# A nanobody on the helical face of an Acinetobacter YARHG domain

The surface covered here belongs to a YARHG domain-containing protein from Acinetobacter. It is mostly helical, with a short stretch of loop at one edge, and it mixes lysine, arginine and glutamine with small hydrophobic patches. All structures and binding changes described here come from calculation, and none has been measured.

Target sequence, possibly one domain of the protein: MVLKSIAISSLVLAGFGSAYAADAQCDKLQQQKALIHAAHGYCFKDEDAKKKYGNSDCHTKKPKFSGPEAKRLAQIEEKEKELNCPKKDL

Starting nanobody: QVQLQESGGGLVQAGGSLRLSCAASGTGLSIIKAGWYRQAPGKERELVASIIRAGNTDYADSVKGRFTISRDNAKNTVYLQMNSLKPEDTAVYYCAVVDLYSLNPESEFDYWGQGTQVTVSS

Predicted structure:
């Protein structure tokens, strides 16, 4: 009498921990891009960026970056691709 | 090699003022964000104030109207003017900076000071 048939499907929900770590890194990379742009009077489109980095004295949508700044921005963008960061406009 | 040196801490009576300084040294350093954090015994470290190169500032609610962050780009120095000090402001104060040329994009701040003690007596 009575077999206990418990196929517990150990339904292990997909772990979301690594997604959180990548999201935090992506957020820091976005912040670094924004800081470089803000230093050159960039006019942000994003409302949170306008609040955080200021927009009242902005004067360009096409800032001119120094060689080292351009290199740093390229490094940030390469890391964003490596981490598969969400595309997000400034 | 980048080094941050805090100064200006000490013992002060409630209602008094202190001015903290954070002098940054190192070749090729270009600070694009700086901040002051504090940690009281038994508490987590908290943001007190921050400033970005564009001039925008941010303050913890507990210090708004009493503390002012500023920077002197020529001296690579960041300041925290602390007025109307309260015993609750007693903590170790740390400065931190983001350097434009840092290769560590995974950190919110690239360099931290060793801290300076602020003690406010009642």
């Amino acid at each position: 009498m009575v077999l206990k048939s418990i196929a517990i499907s150990s339904l292990v929900l997909a772990g979301f921990g690594s997604a959180y770590a990548a999201d935090a890194q992506c957020d820091k990379l976005q912040q670094q891009k924004a800081l470089i742009h803000a230093a050159h009077g960039y006019c942000f489109k994003d409302e949170d960026a306008k609040k955080k980095y200021g927009n009242s004295d902005c004067h360009t949508k096409k800032p001119k970056f120094s060689g080292p700044e351009a290199k740093r921005l390229a490094q940030i963008e390469e890391k964003e691709k490596e981490l598969n960061c969400p595309k997000k406009d400034l | 090699q980048v080094q941050l040196q805090e100064s200006g801490g000490g013992l002060v009576q409630a209602g008094g003022s202190l001015r903290l300084s954070c002098a940054a040294s190192g070749t090729g350093l270009s600070i694009i964000k700086a901040g002051w954090y504090r940690q009281a015994p038994g508490k987590e470290r908290e943001l007190v104030a921050s400033i970005i190169r564009a001039g925008n500032t941010d303050y913890a609610d507990s210090v708004k109207g009493r503390f002012t962050i500023s920077r002197d780009n020529a001296k690579n120095t960041v300041y925290l003017q602390m007025n109307s000090l309260k015993p609750e402001d007693t903590a170790v104060y740390y400065c931190a900076v983001v350097d434009l040329y840092s290769l560590n994009p995974e950190s919110e701040f690239d360099y931290w000071g060793q801290g300076t003690q602020v003690t406010v007596s009642s």

Residues are numbered sequentially along each chain, without an antibody scheme. Substitutions are always in the nanobody, and each mutant is compared with the parent, meaning the best design up to that point.

## The CDR2 and CDR3 loops

The first mutant is Ile52→Lys/Glu108→Leu, in CDR2 and CDR3 respectively. The starting design cannot be placed reliably on the target, so neither original residue has known contacts. The mutant is a poorer predicted binder and is dropped. Its placement is just as uncertain, leaving no structural explanation.

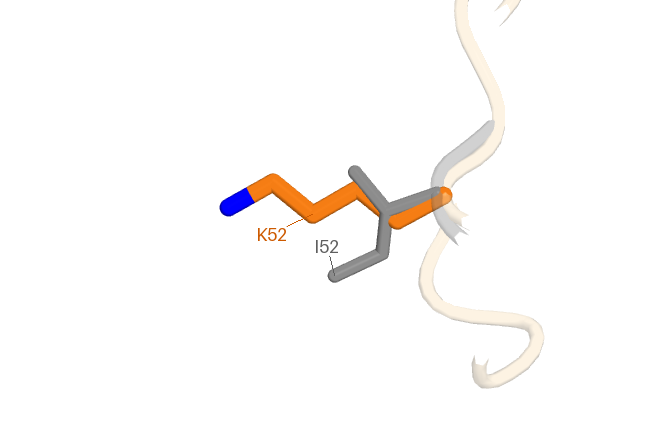
Ile52→Lys with the old binder laid onto the new pose and no target residue near enough to draw; close-ups show old side chains in gray, new ones in orange and target residues in blue. In every panel, a dashed line is a polar contact in that particular model; the text counts only contacts that most of the models share.

Leu103→Phe alters a CDR3 residue that likewise has no assignable partners. The calculation favors it, and it becomes the parent. The nanobody now has a credible pose, with Phe103 against target Leu29 and Arg72. A ring probably offers more surface to that leucine and the long arginine side chain.

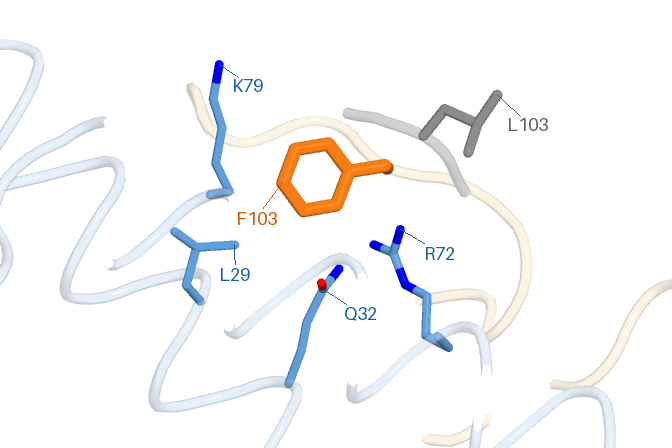
Leu103→Phe near target Leu29, Gln32, Arg72 and Lys79, with the old binder laid onto the new pose.

In Ala54→Gly/Ser102→Thr, the CDR2 alanine rests on target Ala38 and the serine's backbone hydrogen-bonds to target Arg72. This mutant is predicted to bind much better and is carried forward. Gly54 only grazes target Ala39, and the backbone bond from position 102 moves to target Gln32. Nanobody Ile52 reaches target Ala38, and Arg53 trades target Ala39 for a salt bridge with Glu69, while Asn56 stops lying against target Tyr53. Removing a methyl group may let CDR2 settle differently, but the two substitutions cannot be credited separately.

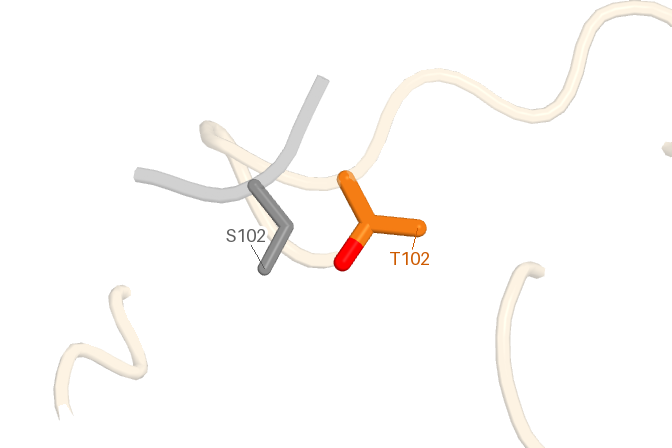
Ser102→Thr, with no target residue close enough to be drawn.

Phe103→Thr/Pro105→Tyr/Glu106→Ser reworks CDR3. In the parent, Phe103 covers target Gln25, Lys28 and Leu29, Pro105 meets target Ala24 and Gln25, and Glu106 has no lasting partner. The result is a better predicted binder and the new parent. Thr103 and Ser106 make no consistent contact, but Tyr105 takes over the phenylalanine's patch, extends to target Lys79 and Arg72, and hydrogen-bonds to the latter. Nanobody Asp99 gains a backbone bond to target Gln32, Thr102 switches back to target Arg72, and Arg53 gives up its salt bridge to return to target Ala39. Tyrosine plausibly suits this partly polar patch by supplying both a ring and a hydroxyl.

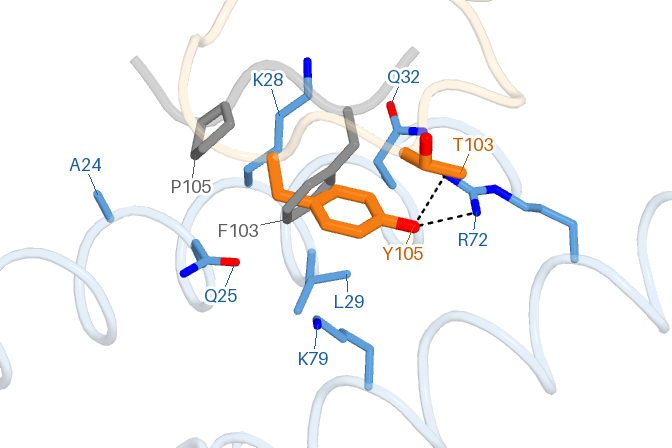
Pro105→Tyr and Phe103→Thr among target residues including Gln25, Lys28, Leu29, Arg72 and Lys79.

## Along the target helix from Gln25 to Ile36

Tyr105→Gln/Glu108→His replaces that tyrosine and a glutamate whose backbone bonds to target Lys28. The calculation strongly disfavors the pair, and the parent stays. Gln105 touches only target Gln25, and the His108 backbone bonds to target Gln31 instead. Loss of the ring's broad coverage is a likely cause, though the lost negative charge may contribute.

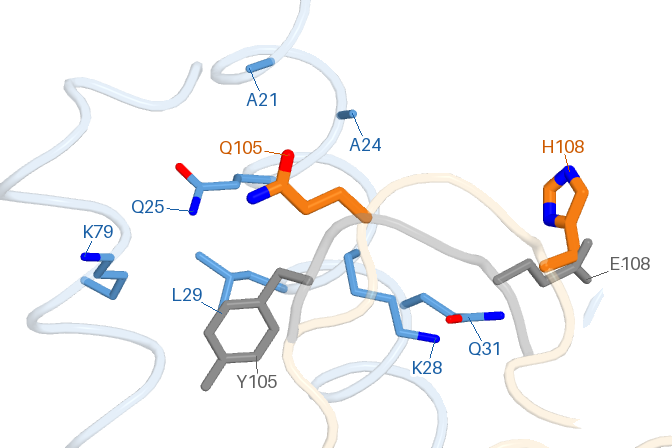
Tyr105→Gln and Glu108→His near target Gln25, Lys28, Leu29, Gln31 and Lys79.

Lys33→Leu/Asn104→Trp changes a CDR1 lysine lying on target Leu35 and a CDR3 asparagine that brushes target Lys28. Predicted binding is much worse, so neither is kept. Leu33 still meets target Leu35 and Trp104 reaches target Lys79. However, nanobody Arg53 leaves target Ala39, Asp99 loses its bond to target Gln32, and Tyr101 comes off target Arg72. Accommodating the bulky indole may displace the loops.

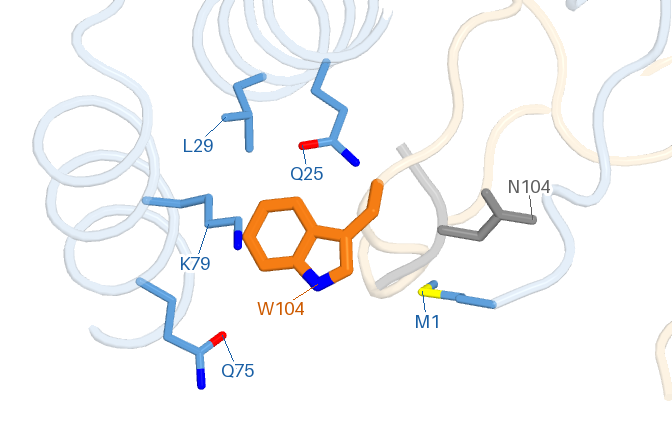
Asn104→Trp near target Gln25, Leu29, Gln75 and Lys79.

Asn56→Leu/Asp99→Glu/Thr102→Val involves hydrogen-bonding residues throughout: Asn56 bonds to the backbone of target Tyr53, while the Asp99 and Thr102 backbones bond to target Gln32 and Arg72 respectively. This is a far poorer predicted binder and is set aside. Leu56 simply leans on target Tyr53, Glu99 scarcely reaches target Gln32, and the Val102 backbone bonds to that glutamine. Nanobody Tyr105 also loses its Arg72 bond and Lys79 contact, and Ser107 its backbone bond to target Lys28. Even conservative changes may therefore disturb how CDR3 presents its backbone.

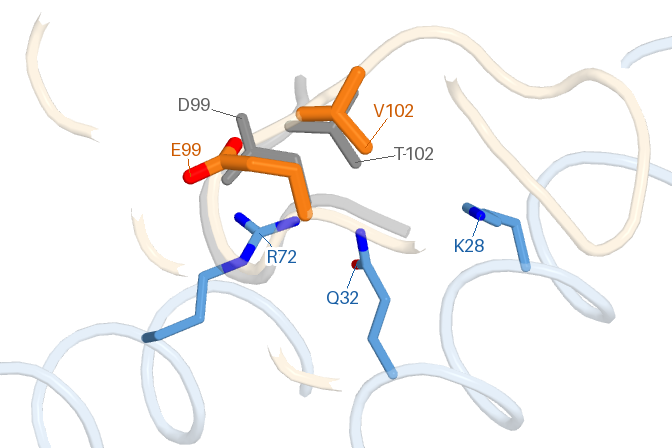
Thr102→Val and Asp99→Glu beside target Lys28, Gln32 and Arg72.

Leu100→Ala shortens a residue whose side chain sits against target Ile36 and Arg72, and whose backbone bonds to target Gln32 and Arg72. Predicted binding is essentially unchanged, and the parent keeps its leucine. Ala100 retains the backbone bonds, and nanobody Ile32 picks up contact with target Ile36. The backbone seems to do the main work here, with a neighbor perhaps compensating for the missing side chain.

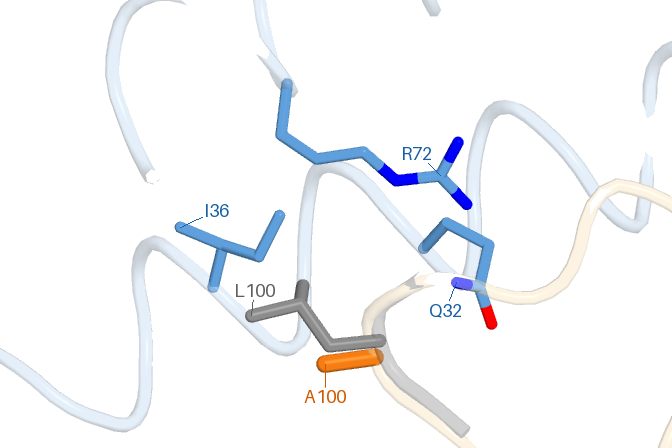
Leu100→Ala beside target Gln32, Ile36 and Arg72.

## The CDR2 edge

Arg53→Asn/Asn56→Arg exchanges two CDR2 side chains, the arginine touching target Ala39 and the asparagine bonded to the backbone of target Tyr53. The calculation favors the exchange, which becomes the parent. Asn53 preserves the Ala39 contact. Arg56 lies along target Lys52 and Tyr53 and hydrogen-bonds to the backbone of target Lys50, Lys51 and Gly54. Carbonyls exposed at the end of a helix are good partners for a guanidinium group, which could explain how arginine is accepted among lysines. Neither substitution is tested alone.

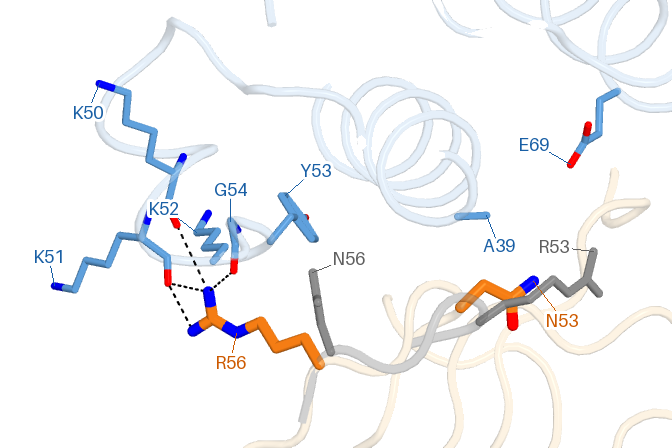
Asn56→Arg and Arg53→Asn with target Ala39, Glu69 and the stretch from Lys50 to Gly54.

## CDR3 around target Lys28 and Arg72

Tyr105→Pro/Glu108→Asp restores the original proline and shortens the glutamate. The parent's tyrosine covers target Gln25, Lys28, Leu29 and Lys79 and bonds to Arg72, while its Glu108 backbone bonds to target Lys28. The mutant is predicted to bind far worse and is discarded. Pro105 reaches only target Ala24. The backbone bonds of Asp108 and Thr102 shift to target Gln31 and Gln32 respectively, and CDR2 loses contact with target Ala39 and Lys52. Since the negative charge is preserved, the missing ring is the likelier cause.

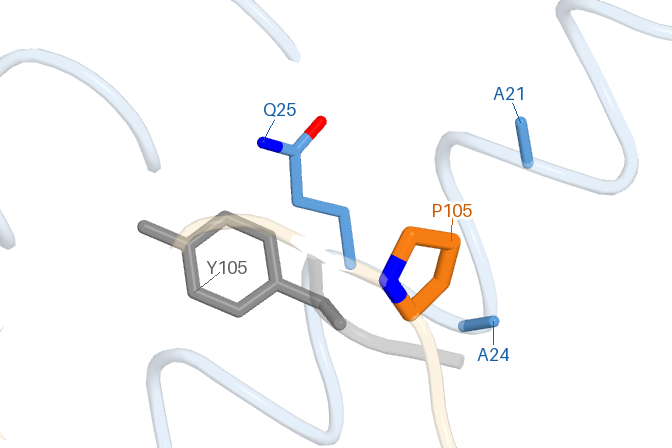
Tyr105→Pro near target Ala21, Ala24 and Gln25, with the old binder laid onto the new pose.

Glu108→Ser alone changes the residue whose backbone bonds to target Lys28. It gives a poorer predicted binder and is not retained. Ser108 keeps that bond and adds one to target Gln31, while distant nanobody Arg56 loses its bonds to target Lys50 and Gly54. The local contacts do not explain the result, although an acid may be useful near this lysine-rich helix.

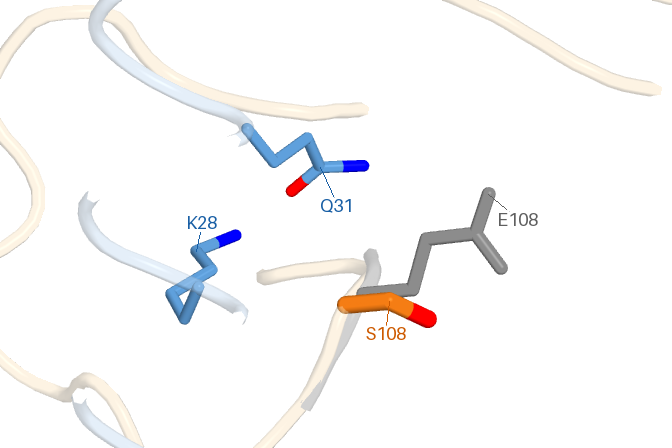
Glu108→Ser beside target Lys28 and Gln31.

Leu100→Asn/Glu108→Arg alters the leucine against target Ile36 and Arg72 together with the same glutamate. The pair is heavily disfavored by the calculation and is dropped. No dependable pose remains, so new contacts cannot be assigned. Positive charge near target Lys28 is one suspect, and a polar group beside target Ile36 is another.

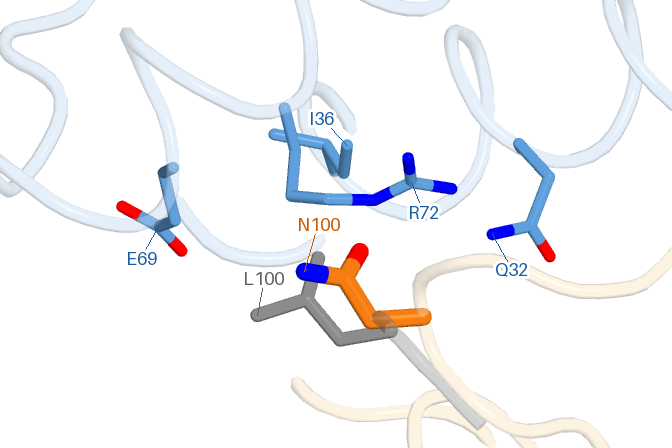
Leu100→Asn near target Gln32, Ile36, Glu69 and Arg72, with the variant laid onto the earlier design's pose.

In Asn53→Tyr/Tyr101→Phe, the original residues touch target Ala39 and Arg72 respectively. The mutant is a much poorer predicted binder, leaving the parent in place. Tyr53 of the nanobody hardly meets target Ala39, while Phe101 stays on target Arg72. Tyr105 gains packing against that arginine, but Leu100 loses its own, along with its bond to target Gln32, and Arg56 loses its bond to target Lys50. Either the new ring in CDR2 or the missing hydroxyl in CDR3 could be shifting the fit.

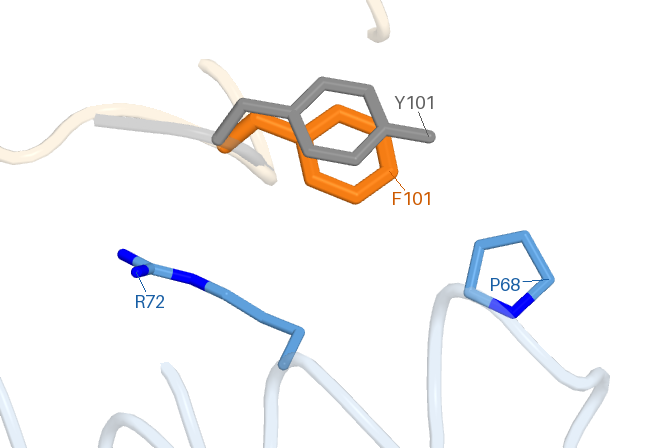
Tyr101→Phe beside target Pro68 and Arg72.

Asn53→Leu/Leu100→Trp/Tyr105→Asn changes the residues on target Ala39, on Ile36 and Arg72, and on the Leu29 patch. It is predicted to bind much worse and goes no further. The nanobody can no longer be positioned with confidence. Removing the tyrosine ring and crowding the backbone bonds at position 100 are both plausible reasons.

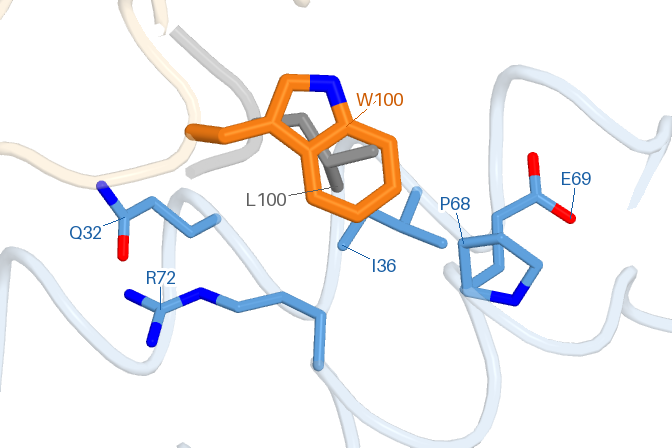
Leu100→Trp near target Gln32, Ile36, Pro68, Glu69 and Arg72.

Lys33→Arg/Tyr101→His/Thr102→Val replaces the lysine on target Leu35, the ring on target Arg72 and the threonine whose backbone bonds to that arginine. The calculation strongly disfavors this mutant, and the parent stands. Arg33 keeps the Leu35 contact, but His101 merely skims target Pro68, and Val102 has only faint contact with target Gln32 and Arg72. Nanobody Asp99 and Leu100 lose their bonds to target Gln32, and Arg56 its bond to target Lys50. The middle of CDR3 appears to have loosened.

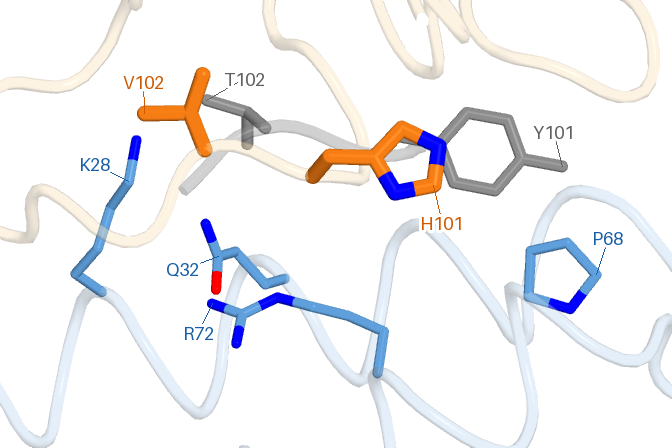
Thr102→Val and Tyr101→His near target Lys28, Gln32, Pro68 and Arg72.

## Beside target Ala39 and Leu29

Gly54→Phe/Thr102→Asp changes the threonine again, along with a glycine in light contact with target Ala38, Ala39 and Asn55. Predicted binding is far worse, and both substitutions are rejected. Yet Phe54 reaches target Gly41, Asn55, Asp57, Cys58 and His59 and makes a backbone bond to Asn55, while the Asp102 backbone bonds to target Gln32 and Arg72. Nanobody Val98, meanwhile, leaves target Leu35. The contacts do not readily explain so large a drop, and strain from replacing glycine is only a possibility.

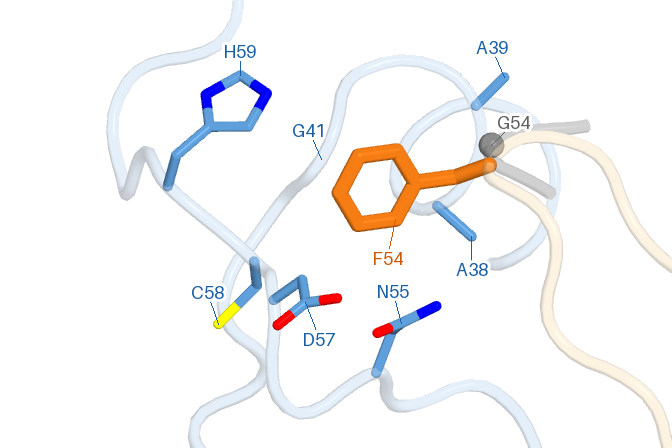
Gly54→Phe near target Ala38, Ala39, Gly41, Asn55, Asp57, Cys58 and His59.

Gly54→Leu/Thr102→Arg varies the same glycine near target Ala39 and threonine bonded to target Arg72. It too is a far poorer predicted binder and is not kept. Leu54 rests on target Ala39 and His40, and Ile52 gains target Ala38, but nanobody Arg56 loses its hold on target Lys50, Lys51 and Lys52. Arg102 makes only glancing contact with target Gln32 and Arg72. Bulk at 54 may reposition CDR2, and the facing arginines may repel.

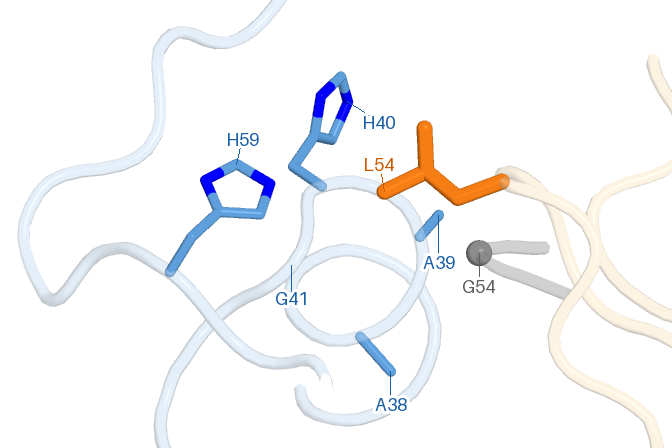
Gly54→Leu beside target Ala38, Ala39, His40, Gly41 and His59.

Tyr105→Leu changes only the residue that spans target Gln25, Lys28, Leu29 and Lys79 and bonds to Arg72. The mutant is predicted to bind worse, so tyrosine stays. Leu105 holds target Gln25, Leu29 and Lys79 but loses Lys28 and the hydrogen bond. Nanobody Leu100 also loses its bond to target Gln32, and Tyr101 leaves target Arg72. Hydrophobic bulk apparently does only part of the tyrosine's job.

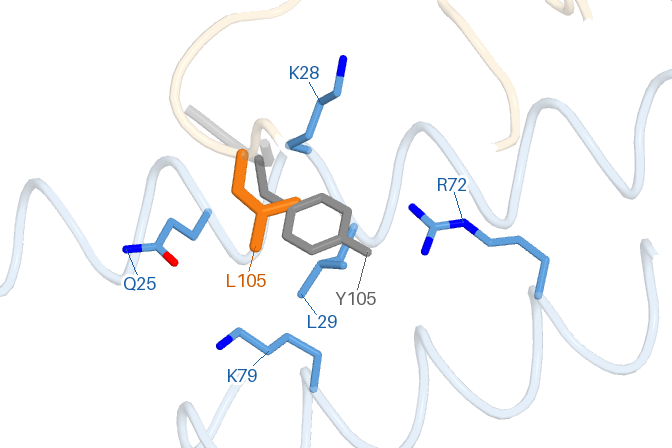
Tyr105→Leu among target Gln25, Lys28, Leu29, Arg72 and Lys79.

## The whole interface

The best design overall carries Arg53→Asn/Ala54→Gly/Asn56→Arg/Ser102→Thr/Leu103→Thr/Pro105→Tyr/Glu106→Ser. It is predicted to bind far better than the start, with a confidently modelled interface.

Its sequence: QVQLQESGGGLVQAGGSLRLSCAASGTGLSIIKAGWYRQAPGKERELVASIINGGRTDYADSVKGRFTISRDNAKNTVYLQMNSLKPEDTAVYYCAVVDLYTTNYSSEFDYWGQGTQVTVSS

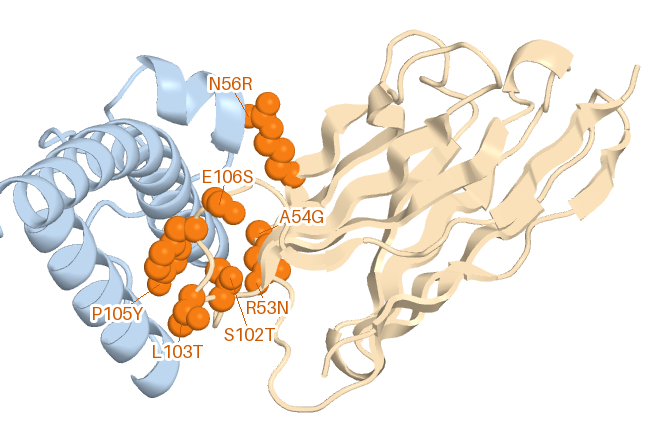
The final complex, with the target in pale blue, the binder in pale orange and side chains that differ from the start as orange spheres.

The predictions favor an aromatic side chain over target Gln25, Lys28 and Leu29, best supplied here by nanobody Tyr105, which also bonds to target Arg72. They favor a CDR3 whose backbone at 99, 100 and 102 bonds to target Gln32 and Arg72, with Tyr101 against the arginine. Position 100 accepts leucine or alanine. Target Lys28 is held by the backbones of Ser107 and Glu108 and a salt bridge from Asp110, and glutamate is preferred to serine at 108.

Nanobody Ile32, Lys33, Ile52 and Val98 supply aliphatic surface around target Leu35. In CDR2, the favored combination is Asn53, Gly54 and Arg56, the arginine reaching the backbone at the end of the target's Lys50 to Tyr53 helix.

The calculations argue against giving up the tyrosine at 105 or the glutamate at 108. More tentatively, because these substitutions occur only in combinations, they disfavor large hydrophobic residues at 53, 54, 100 and 104, replacing Tyr101 or Thr102, and added positive charge facing target Lys28 or Arg72. Extra contacts do not by themselves improve predicted binding, so each substitution should also be judged by the hydrogen bonds it preserves elsewhere.